Substitutions in a nanobody modelled against an FHA domain

The nanobody (VHH) described here covered a patch of strands and adjoining loops on an FHA domain-containing protein from Chloroflexota. That surface mixed prolines, aliphatic side chains and a tyrosine with acidic and basic residues. The structures and all effects on binding were computed, not measured, and reflect how a structure prediction model judged each interface.

Target sequence: MAHMEEISPMPLNHKPAHLVVLASGQSIPLDAPPMTVGRRDDTQIVPYPDINFNDRSVGRRHAIIDKQEGYTIEDLNTPNGTRLNSVLLTPKQKYPLHDGDILKFGAVQVRFEHEL

Starting nanobody: QVKLEESGGGLVQAGRSLRLSCAASEHLLSLRAMGWFRQAPGKERESVAVIDIVDSKTSYADSVKGRFTISRDNAKKTLYLQMNSLKPEDTAVYYCAARRPGSFEFGSWGQGTQVTVSS

A model of the two together, with the target as the first chain:
């Protein structure tokens, strides 16, 4: 790219952040916070998370990613928990997310990306 | 909580079409997803069609693919289900439902509208 700065400076990033699944490279935009994270039950109407990980280690109602001033993550008291940069999160507490952070929902690892 | 009110149900001959409407009490853009669900006597409620409000992606039960179309009109705060080539097995109470941002479930439901398909 010949020129990287075609947009004017903006207060805080106006582009949505992404989760990149480390195993597959799949990119999931965080374009409509608050967004629910979990494992969908294909045999029932509920749960119906916004971000579905088809992995038994992921709770059906695992976590919420929200955005106020910046992005936050909240574990919903799941059996396998949520880790942020290898640290197990206290359930029901909100933690800030920054570009490059590694989240682990059970066994599923993703990188939070937010280009500022 | 969003109020949802279905209309357009009735008795119809197999092979014919019917269009269901669902009026919402608030702007659809305040919701994350909307859908049509149905329940036949003695059966569990099942999803028929769902539309994501943000990206407009749709999904359908296999039994209705190619015959039913979900759509919406944001200005009228209305969700639609166009049901073509109706079969007797489509007979059910049809429910409109909505899911809010940050929810794991469709938490708002209409009263339902009966669709009866005669052979």
């Amino acid at each position: 790219m010949a020129h990287m700065e075609e947009i004017s400076p903006m207060p805080l990033n106006h582009k949505p952040a992404h989760l990149v699944v480390l195993a597959s490279g799949q990119s999931i935009p965080l374009d409509a916070p608050p967004m629910t994270v979990g494992r969908r039950d294909d045999t029932q109407i509920v749960p119906y998370p916004d971000i579905n990980f088809n992995d038994r280690s992921v709770g059906r109602r695992h976590a919420i990613i929200d955005k106020q001033e910046g992005y936050t993550i909240e574990d919903l008291n799941t059996p396998n928990g949520t880790r942020l940069n290898s640290v197990l999160l206290t359930p029901k507490q909100k933690y800030p997310l920054h570009d490059g952070d590694i989240l682990k929902f059970g066994a599923v690892q993703v990188r939070f990306e937010h280009e500022l | 909580q969003v109020k949802l009110e279905e209309s357009g149900g009735g008795l119809v001959q197999a092979g014919r079409s019917l269009r269901l409407s669902c009026a919402a009490s608030e702007h659809l853009l305040s919701l994350r997803a909307m859908g049509w669900f149905r329940q036949a006597p003695g059966k569990e409620r099942e999803s028929v069609a769902v539309i994501d409000i943000v990206d407009s992606k749709t999904s359908y039960a296999d039994s209705v693919k190619g015959r039913f179309t979900i759509s919406r009109d944001n200005a009228k705060k209305t969700l639609y289900l166009q049901m073509n080539s109706l079969k007797p097995e489509d007979t059910a109470v049809y429910y409109c439902a909505a899911r809010r941002p940050g929810s794991f479930e469709f938490g708002s439901w209409g009263q339902g509208t009966q669709v009866t398909v005669s052979s």

Residues were numbered sequentially along each chain, without an antibody numbering scheme. Each variant was built on, and compared with, the best design up to that point, called the baseline. Every substitution was in the binder.

The first variant, F104Y, changed a CDR3 phenylalanine that lay among target residues T36, V37, P47, P49, R61 and L76 and made a backbone-to-backbone hydrogen bond with target Y48. It was predicted to bind far worse and was discarded. No reliable pose emerged, so its contacts could not be read. Tyrosine adds only a hydroxyl to the ring, which suggested that the site had little room or no suitable partner for a polar tip.

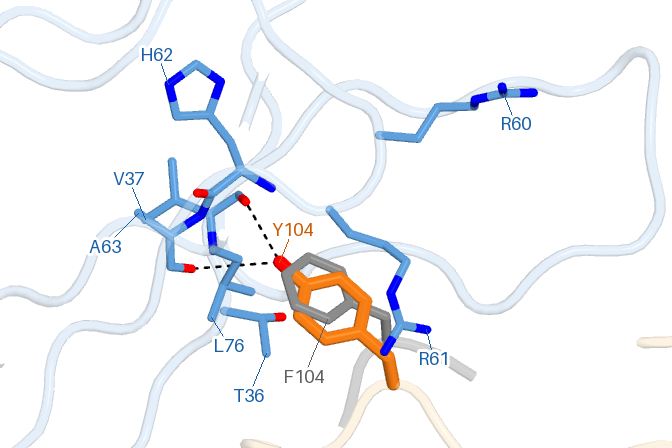
F104Y is shown with target T36, V37, R61 and L76, with the old side chain in gray, the new one in orange and target residues in blue. Only one of the repeated predictions is pictured each time, with dashes for its possible hydrogen bonds; the text follows the consensus of the predictions, so the two can differ.

V54G removed a CDR2 side chain that rested against target A32. The modelled interaction became much weaker, and the valine was retained. G54 made no consistent contact with the target. The loss of a small nonpolar contact may have been compounded by the extra flexibility that glycine gives a loop.

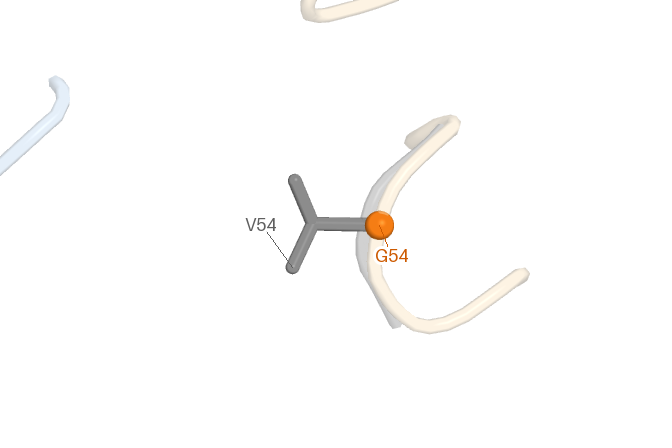
V54G is shown with the old binder laid onto the new pose and no target residue near enough to be drawn.

G102W placed the largest side chain at a CDR3 glycine whose backbone was hydrogen-bonded to that of target P34. Predicted binding fell sharply, and the baseline stood. The complex could not be modelled with confidence. A rigid indole may have been too bulky where the two backbones approached so closely.

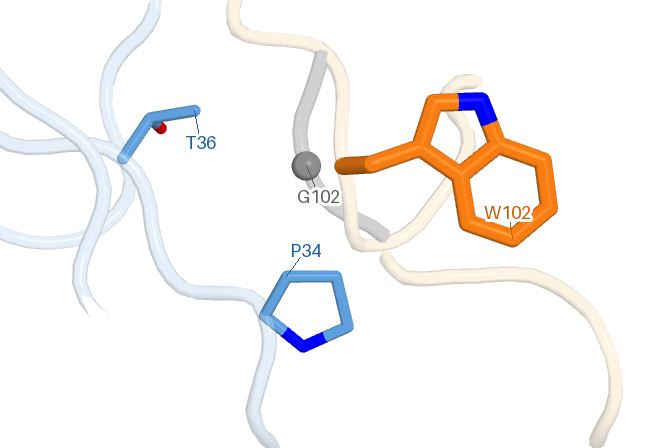
G102W is shown near target P34 and T36, with the variant laid onto the earlier design's pose.

G102L put leucine at the same glycine, again in place of a residue that met target P34 through its backbone. The modelled interaction was essentially unchanged, and the substitution was not adopted. L102 lay against target P34 and I64 without the backbone hydrogen bond, while binder R32 gained hydrogen bonds to the backbone of target A32 and P34. Binder D52, however, came close to the like-charged target D50. These gains and costs may have cancelled, and the position evidently could accommodate a side chain smaller than tryptophan.

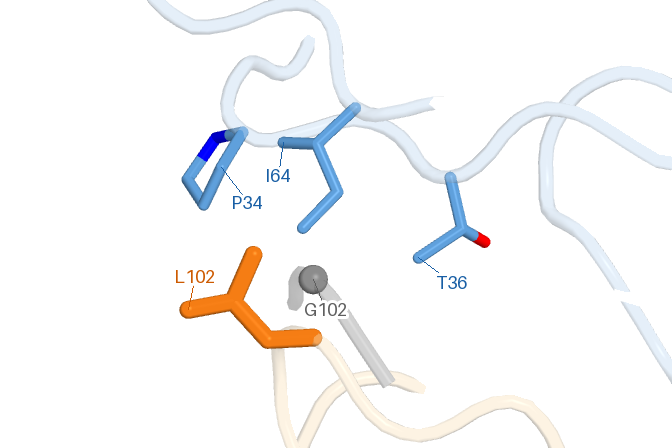
G102L is shown with target P34, T36 and I64.

R32Q neutralized a CDR1 arginine that lay against target D50 and formed a salt bridge with it. This variant was predicted to bind much worse and was set aside. It gave no dependable pose. The positive charge was probably important in this baseline, where the binder also carried D52 and D55 into the neighbourhood of an acidic part of the target.

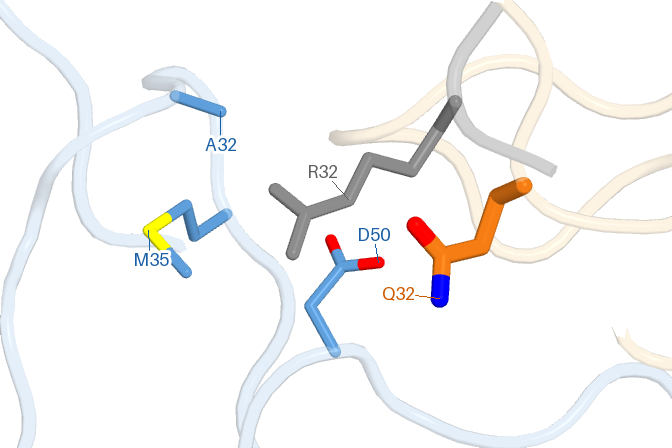
R32Q is shown with target A32, M35 and D50.

D55N replaced a CDR2 aspartate that had no consistent target contact with its neutral amide counterpart. The modelled interaction became much stronger, and this variant became the baseline. N55 lay against target D31 and hydrogen-bonded to it, although the backbone bond between binder G102 and target P34 was lost. The likely explanation was that a carboxylate repelled by D31 had given way to a similarly sized group able to donate a hydrogen bond to it.

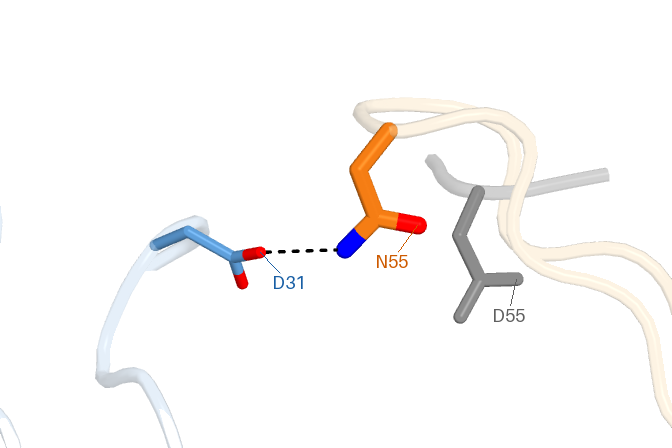
D55N is shown with target D31.

S103Y enlarged a CDR3 serine that only grazed target T36 and Y48. It was predicted to bind worse, so the serine stayed. Y103 brushed the same residues just as lightly. The ring thus found no new packing, but the contacts did not explain the decline.

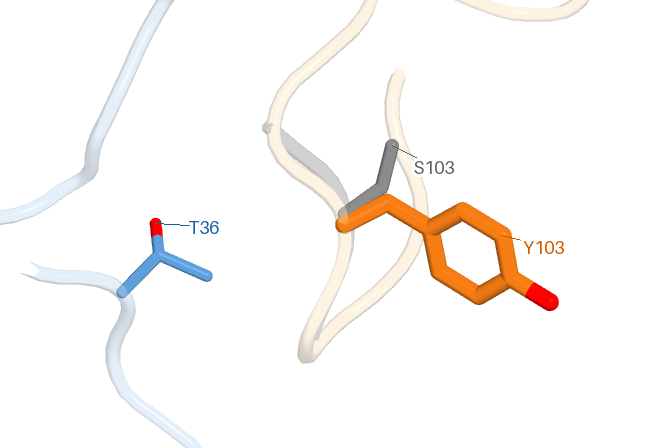
S103Y is shown with target T36.

F106G removed a CDR3 ring that packed against target Y48. The computed interaction weakened greatly, and the variant was dropped. G106 had no lasting contact, and the binder shifted on the target. Binder A33 now met target Y48, and binder R32 and G102 made new hydrogen bonds with target D50. Meanwhile, binder R32 and V54 lost their packing on target A32, and binder N55 lost its bond to target D31. The aromatic contact therefore seemed to help hold the whole binder in register, including loops away from the substitution.

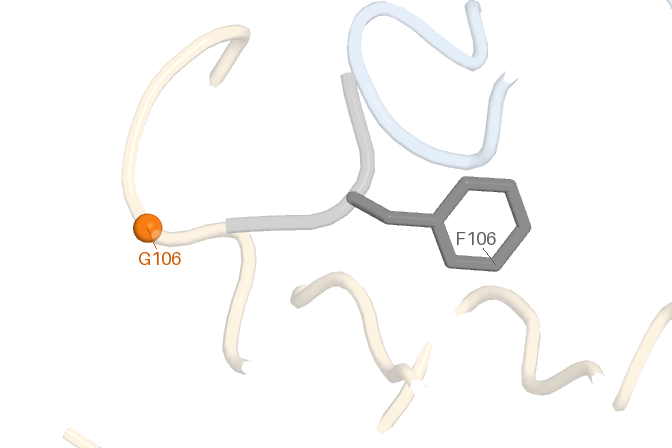
F106G is shown with the old binder laid onto the new pose and no target residue close enough to appear.

F104I exchanged the phenylalanine seated between target T36, V37, P47, P49, R61 and L76 for a branched aliphatic residue. Binding was predicted to be far worse, and the baseline was unchanged. No trustworthy pose was obtained. Since isoleucine is also hydrophobic, this result and that of F104Y together suggested that the pocket selected for the size and flat shape of a phenyl ring as well as for nonpolar character.

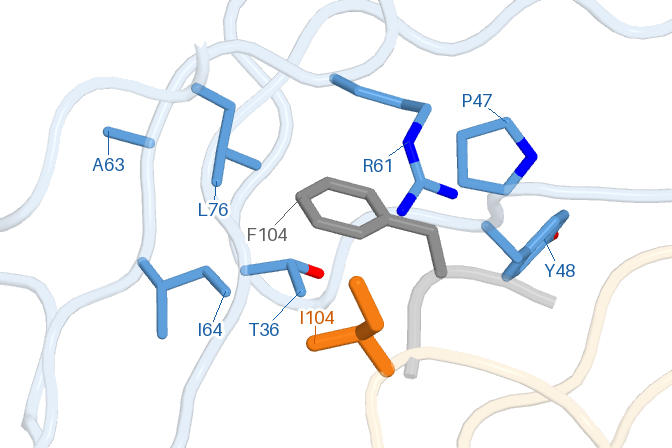
F104I is shown with target T36, P47, Y48, R61 and L76.

G102E introduced an acid at the CDR3 glycine, which in this baseline made only glancing contact with target P34, T36 and I64. Predicted binding stayed about level, and the glycine was kept. E102 packed against target P34 but sat near the like-charged target D66. Elsewhere, binder K57 formed a salt bridge with target D31 and binder R32 bonded to the backbone of target P34, whereas binder P101 lost its packing on that proline and binder D52 approached target D50. Favorable and unfavorable changes again appeared to balance.

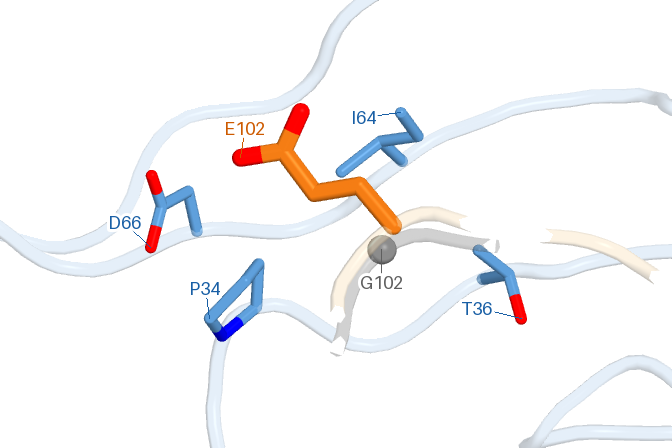
G102E is shown with target P34, T36, I64 and D66.

G102S gave the same lightly contacting glycine a small polar side chain. The modelled interaction was again about as strong as the baseline's, and the variant was not carried forward. S102 only skimmed target P34 and T36, and the changes at binder R32, D52, K57 and P101 matched those seen with glutamate. That leucine, glutamate and serine all made little difference implied that the side chain here contributed little, provided it was not very bulky.

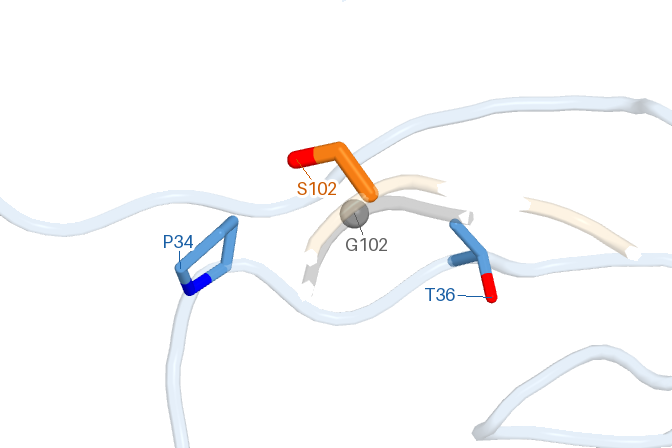
G102S is shown with target P34 and T36.

F104R and F106L were made together, replacing both the ring in the pocket beside target R61 and the ring against target Y48. The pair was predicted to bind far worse and was rejected. The model found no convincing pose. Arginine would have put a positive charge in a largely nonpolar site next to target R61, and leucine would have offered target Y48 no aromatic face, but their separate effects could not be resolved.

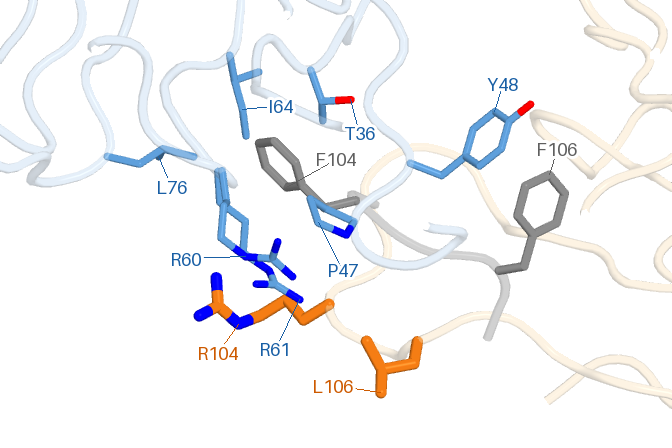
F104R and F106L are shown near target T36, Y48, R61 and L76, with the variant laid onto the earlier design's pose.

L29S in CDR1 was combined with D52R in CDR2, two positions where the old residues had no steady contact with the target. The modelled interaction became stronger, and both substitutions entered the baseline. S29 remained out of contact, whereas R52 formed a salt bridge with target D31. Binder N55 lost its hydrogen bond to that aspartate, and binder R32 gained one to the backbone of target P34. Charge reversal beside the acidic patch was the more plausible cause, although neither substitution was tested alone.

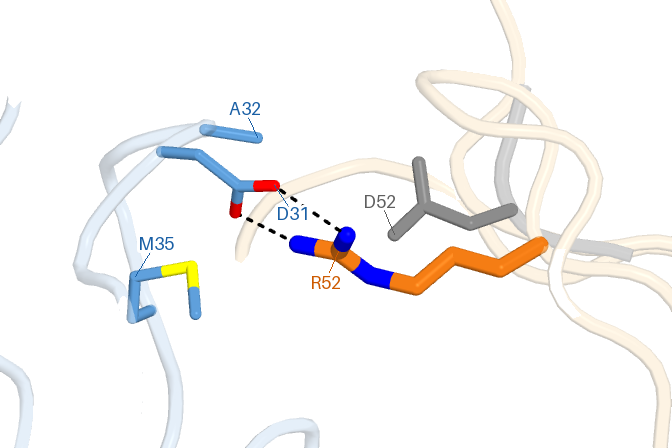
D52R is shown with target D31, A32 and M35.

F104W enlarged the ring enclosed by target T36, V37, P47, P49, R61 and L76. Predicted binding was much weaker, and phenylalanine was retained. W104 still occupied the site and kept the backbone bond to target Y48, but it no longer packed against target P47, and binder E105 lost its salt bridge with target R61. The indole probably fitted only by disturbing its surroundings, consistent with a pocket closely matched to phenylalanine.

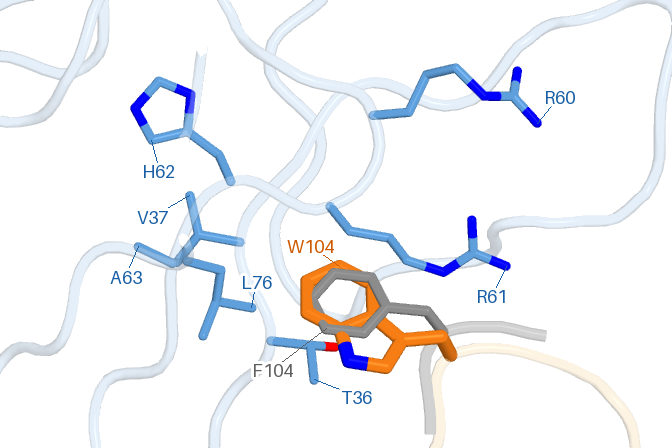
F104W is shown with target T36, V37, R61 and L76.

R99N and S103T were introduced together in CDR3. The arginine had packed against target Y48, hydrogen-bonded to its backbone and formed a salt bridge with target D50, while the serine had only marginal contact with target T36 and Y48. The variant was predicted to bind far worse and was not kept. N99 packed only against target P47, and T103 just reached target T36. The shorter, neutral asparagine reproduced none of the arginine's interactions, which probably accounted for the decline, though a contribution from the threonine could not be excluded.

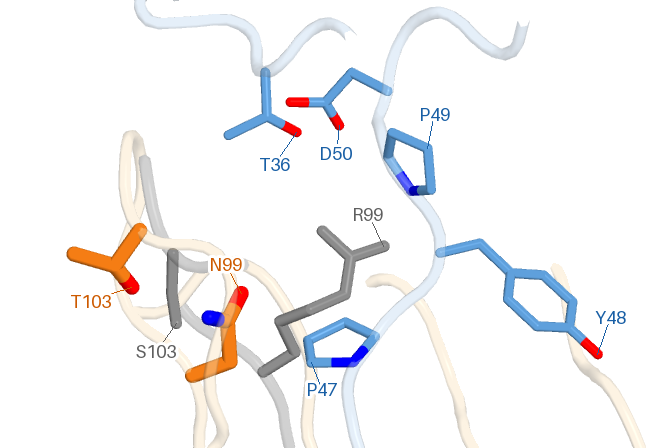
R99N and S103T are shown with target T36, P47, Y48 and D50.

P101K replaced a CDR3 proline that packed against target P34. The modelled interaction weakened, and the baseline was left as it was. K101 scarcely contacted that residue and gained no salt bridge. Proline may have served both as a compact nonpolar partner and as a restraint on the loop.

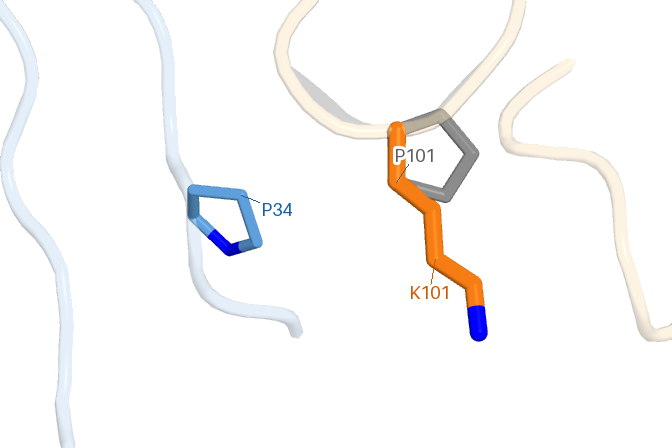
P101K is shown with target P34.

R32Q was then made in the baseline carrying L29S, D52R and D55N. Here the arginine packed against target A32 and D50, formed a salt bridge with D50 and hydrogen-bonded to the backbone of target A32 and P34. The variant was predicted to bind better and became the baseline. Q32 kept both backbone bonds and still lay against target D50, with a hydrogen bond replacing the salt bridge. Binder V54 gained packing on target D31, and the backbones of binder G102 and S103 bonded to target P34 and T36, respectively, while binder R99 lost its packing on target Y48. The same substitution had been strongly unfavorable in the starting design. With two nearby acids removed and R52 added, the binder may no longer have needed a charge at position 32, allowing the smaller amide to bring the loops into closer contact.

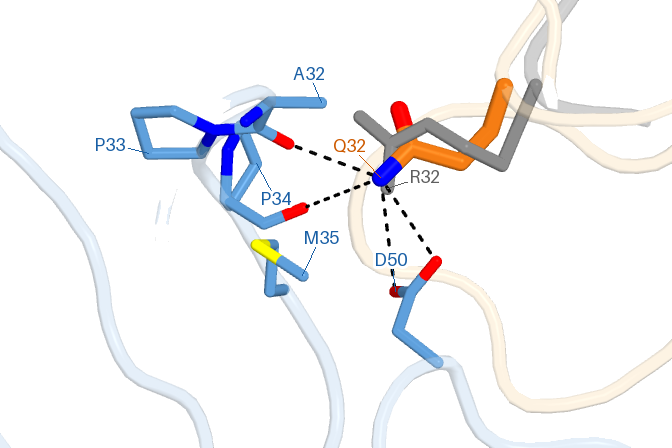
R32Q is shown with target A32, P33, P34, M35 and D50.

The best design overall carried L29S, R32Q, D52R and D55N. It was predicted to bind far better than the starting nanobody, with a confidently modelled interface in which both R52 and N55 of the binder engaged target D31.

Final nanobody: QVKLEESGGGLVQAGRSLRLSCAASEHLSSLQAMGWFRQAPGKERESVAVIRIVNSKTSYADSVKGRFTISRDNAKKTLYLQMNSLKPEDTAVYYCAARRPGSFEFGSWGQGTQVTVSS

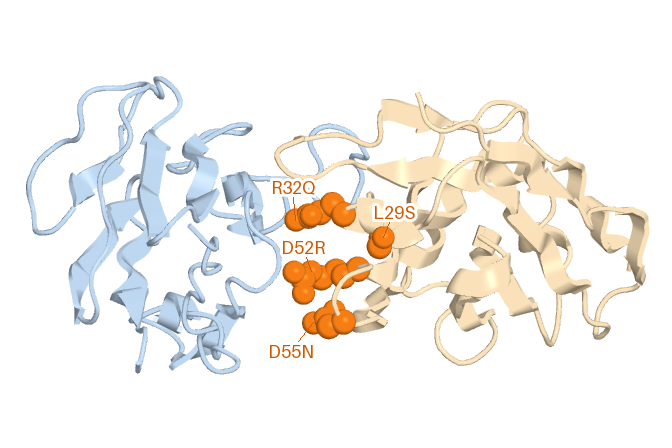
The whole final complex is shown with the target in pale blue, the binder in pale orange and the side chains that differ from the start as orange spheres.

Taken together, the predictions favored a binder anchored by CDR3, with phenylalanine at 104 in the pocket between target T36, V37, P47, P49, R61 and L76, a ring at 106 against target Y48, and proline at 101 against target P34. Valine at binder position 54 was preferred to glycine beside target A32. Binder framework residues F37, R45 and W109 packed around target I45 but were not varied. Facing target D31 and D50, the predictions favored cationic or hydrogen-bond-donating side chains: asparagine at 55 and, on the evidence of paired substitutions, arginine at 52 and 99. Glutamine was preferred at binder position 32 only in the background with the altered CDR2 and L29S. The features to avoid in the binder were acids facing that acidic patch, any of the tested replacements for F104, glycine at 54 or 106, and large aromatic side chains at 102 or 103.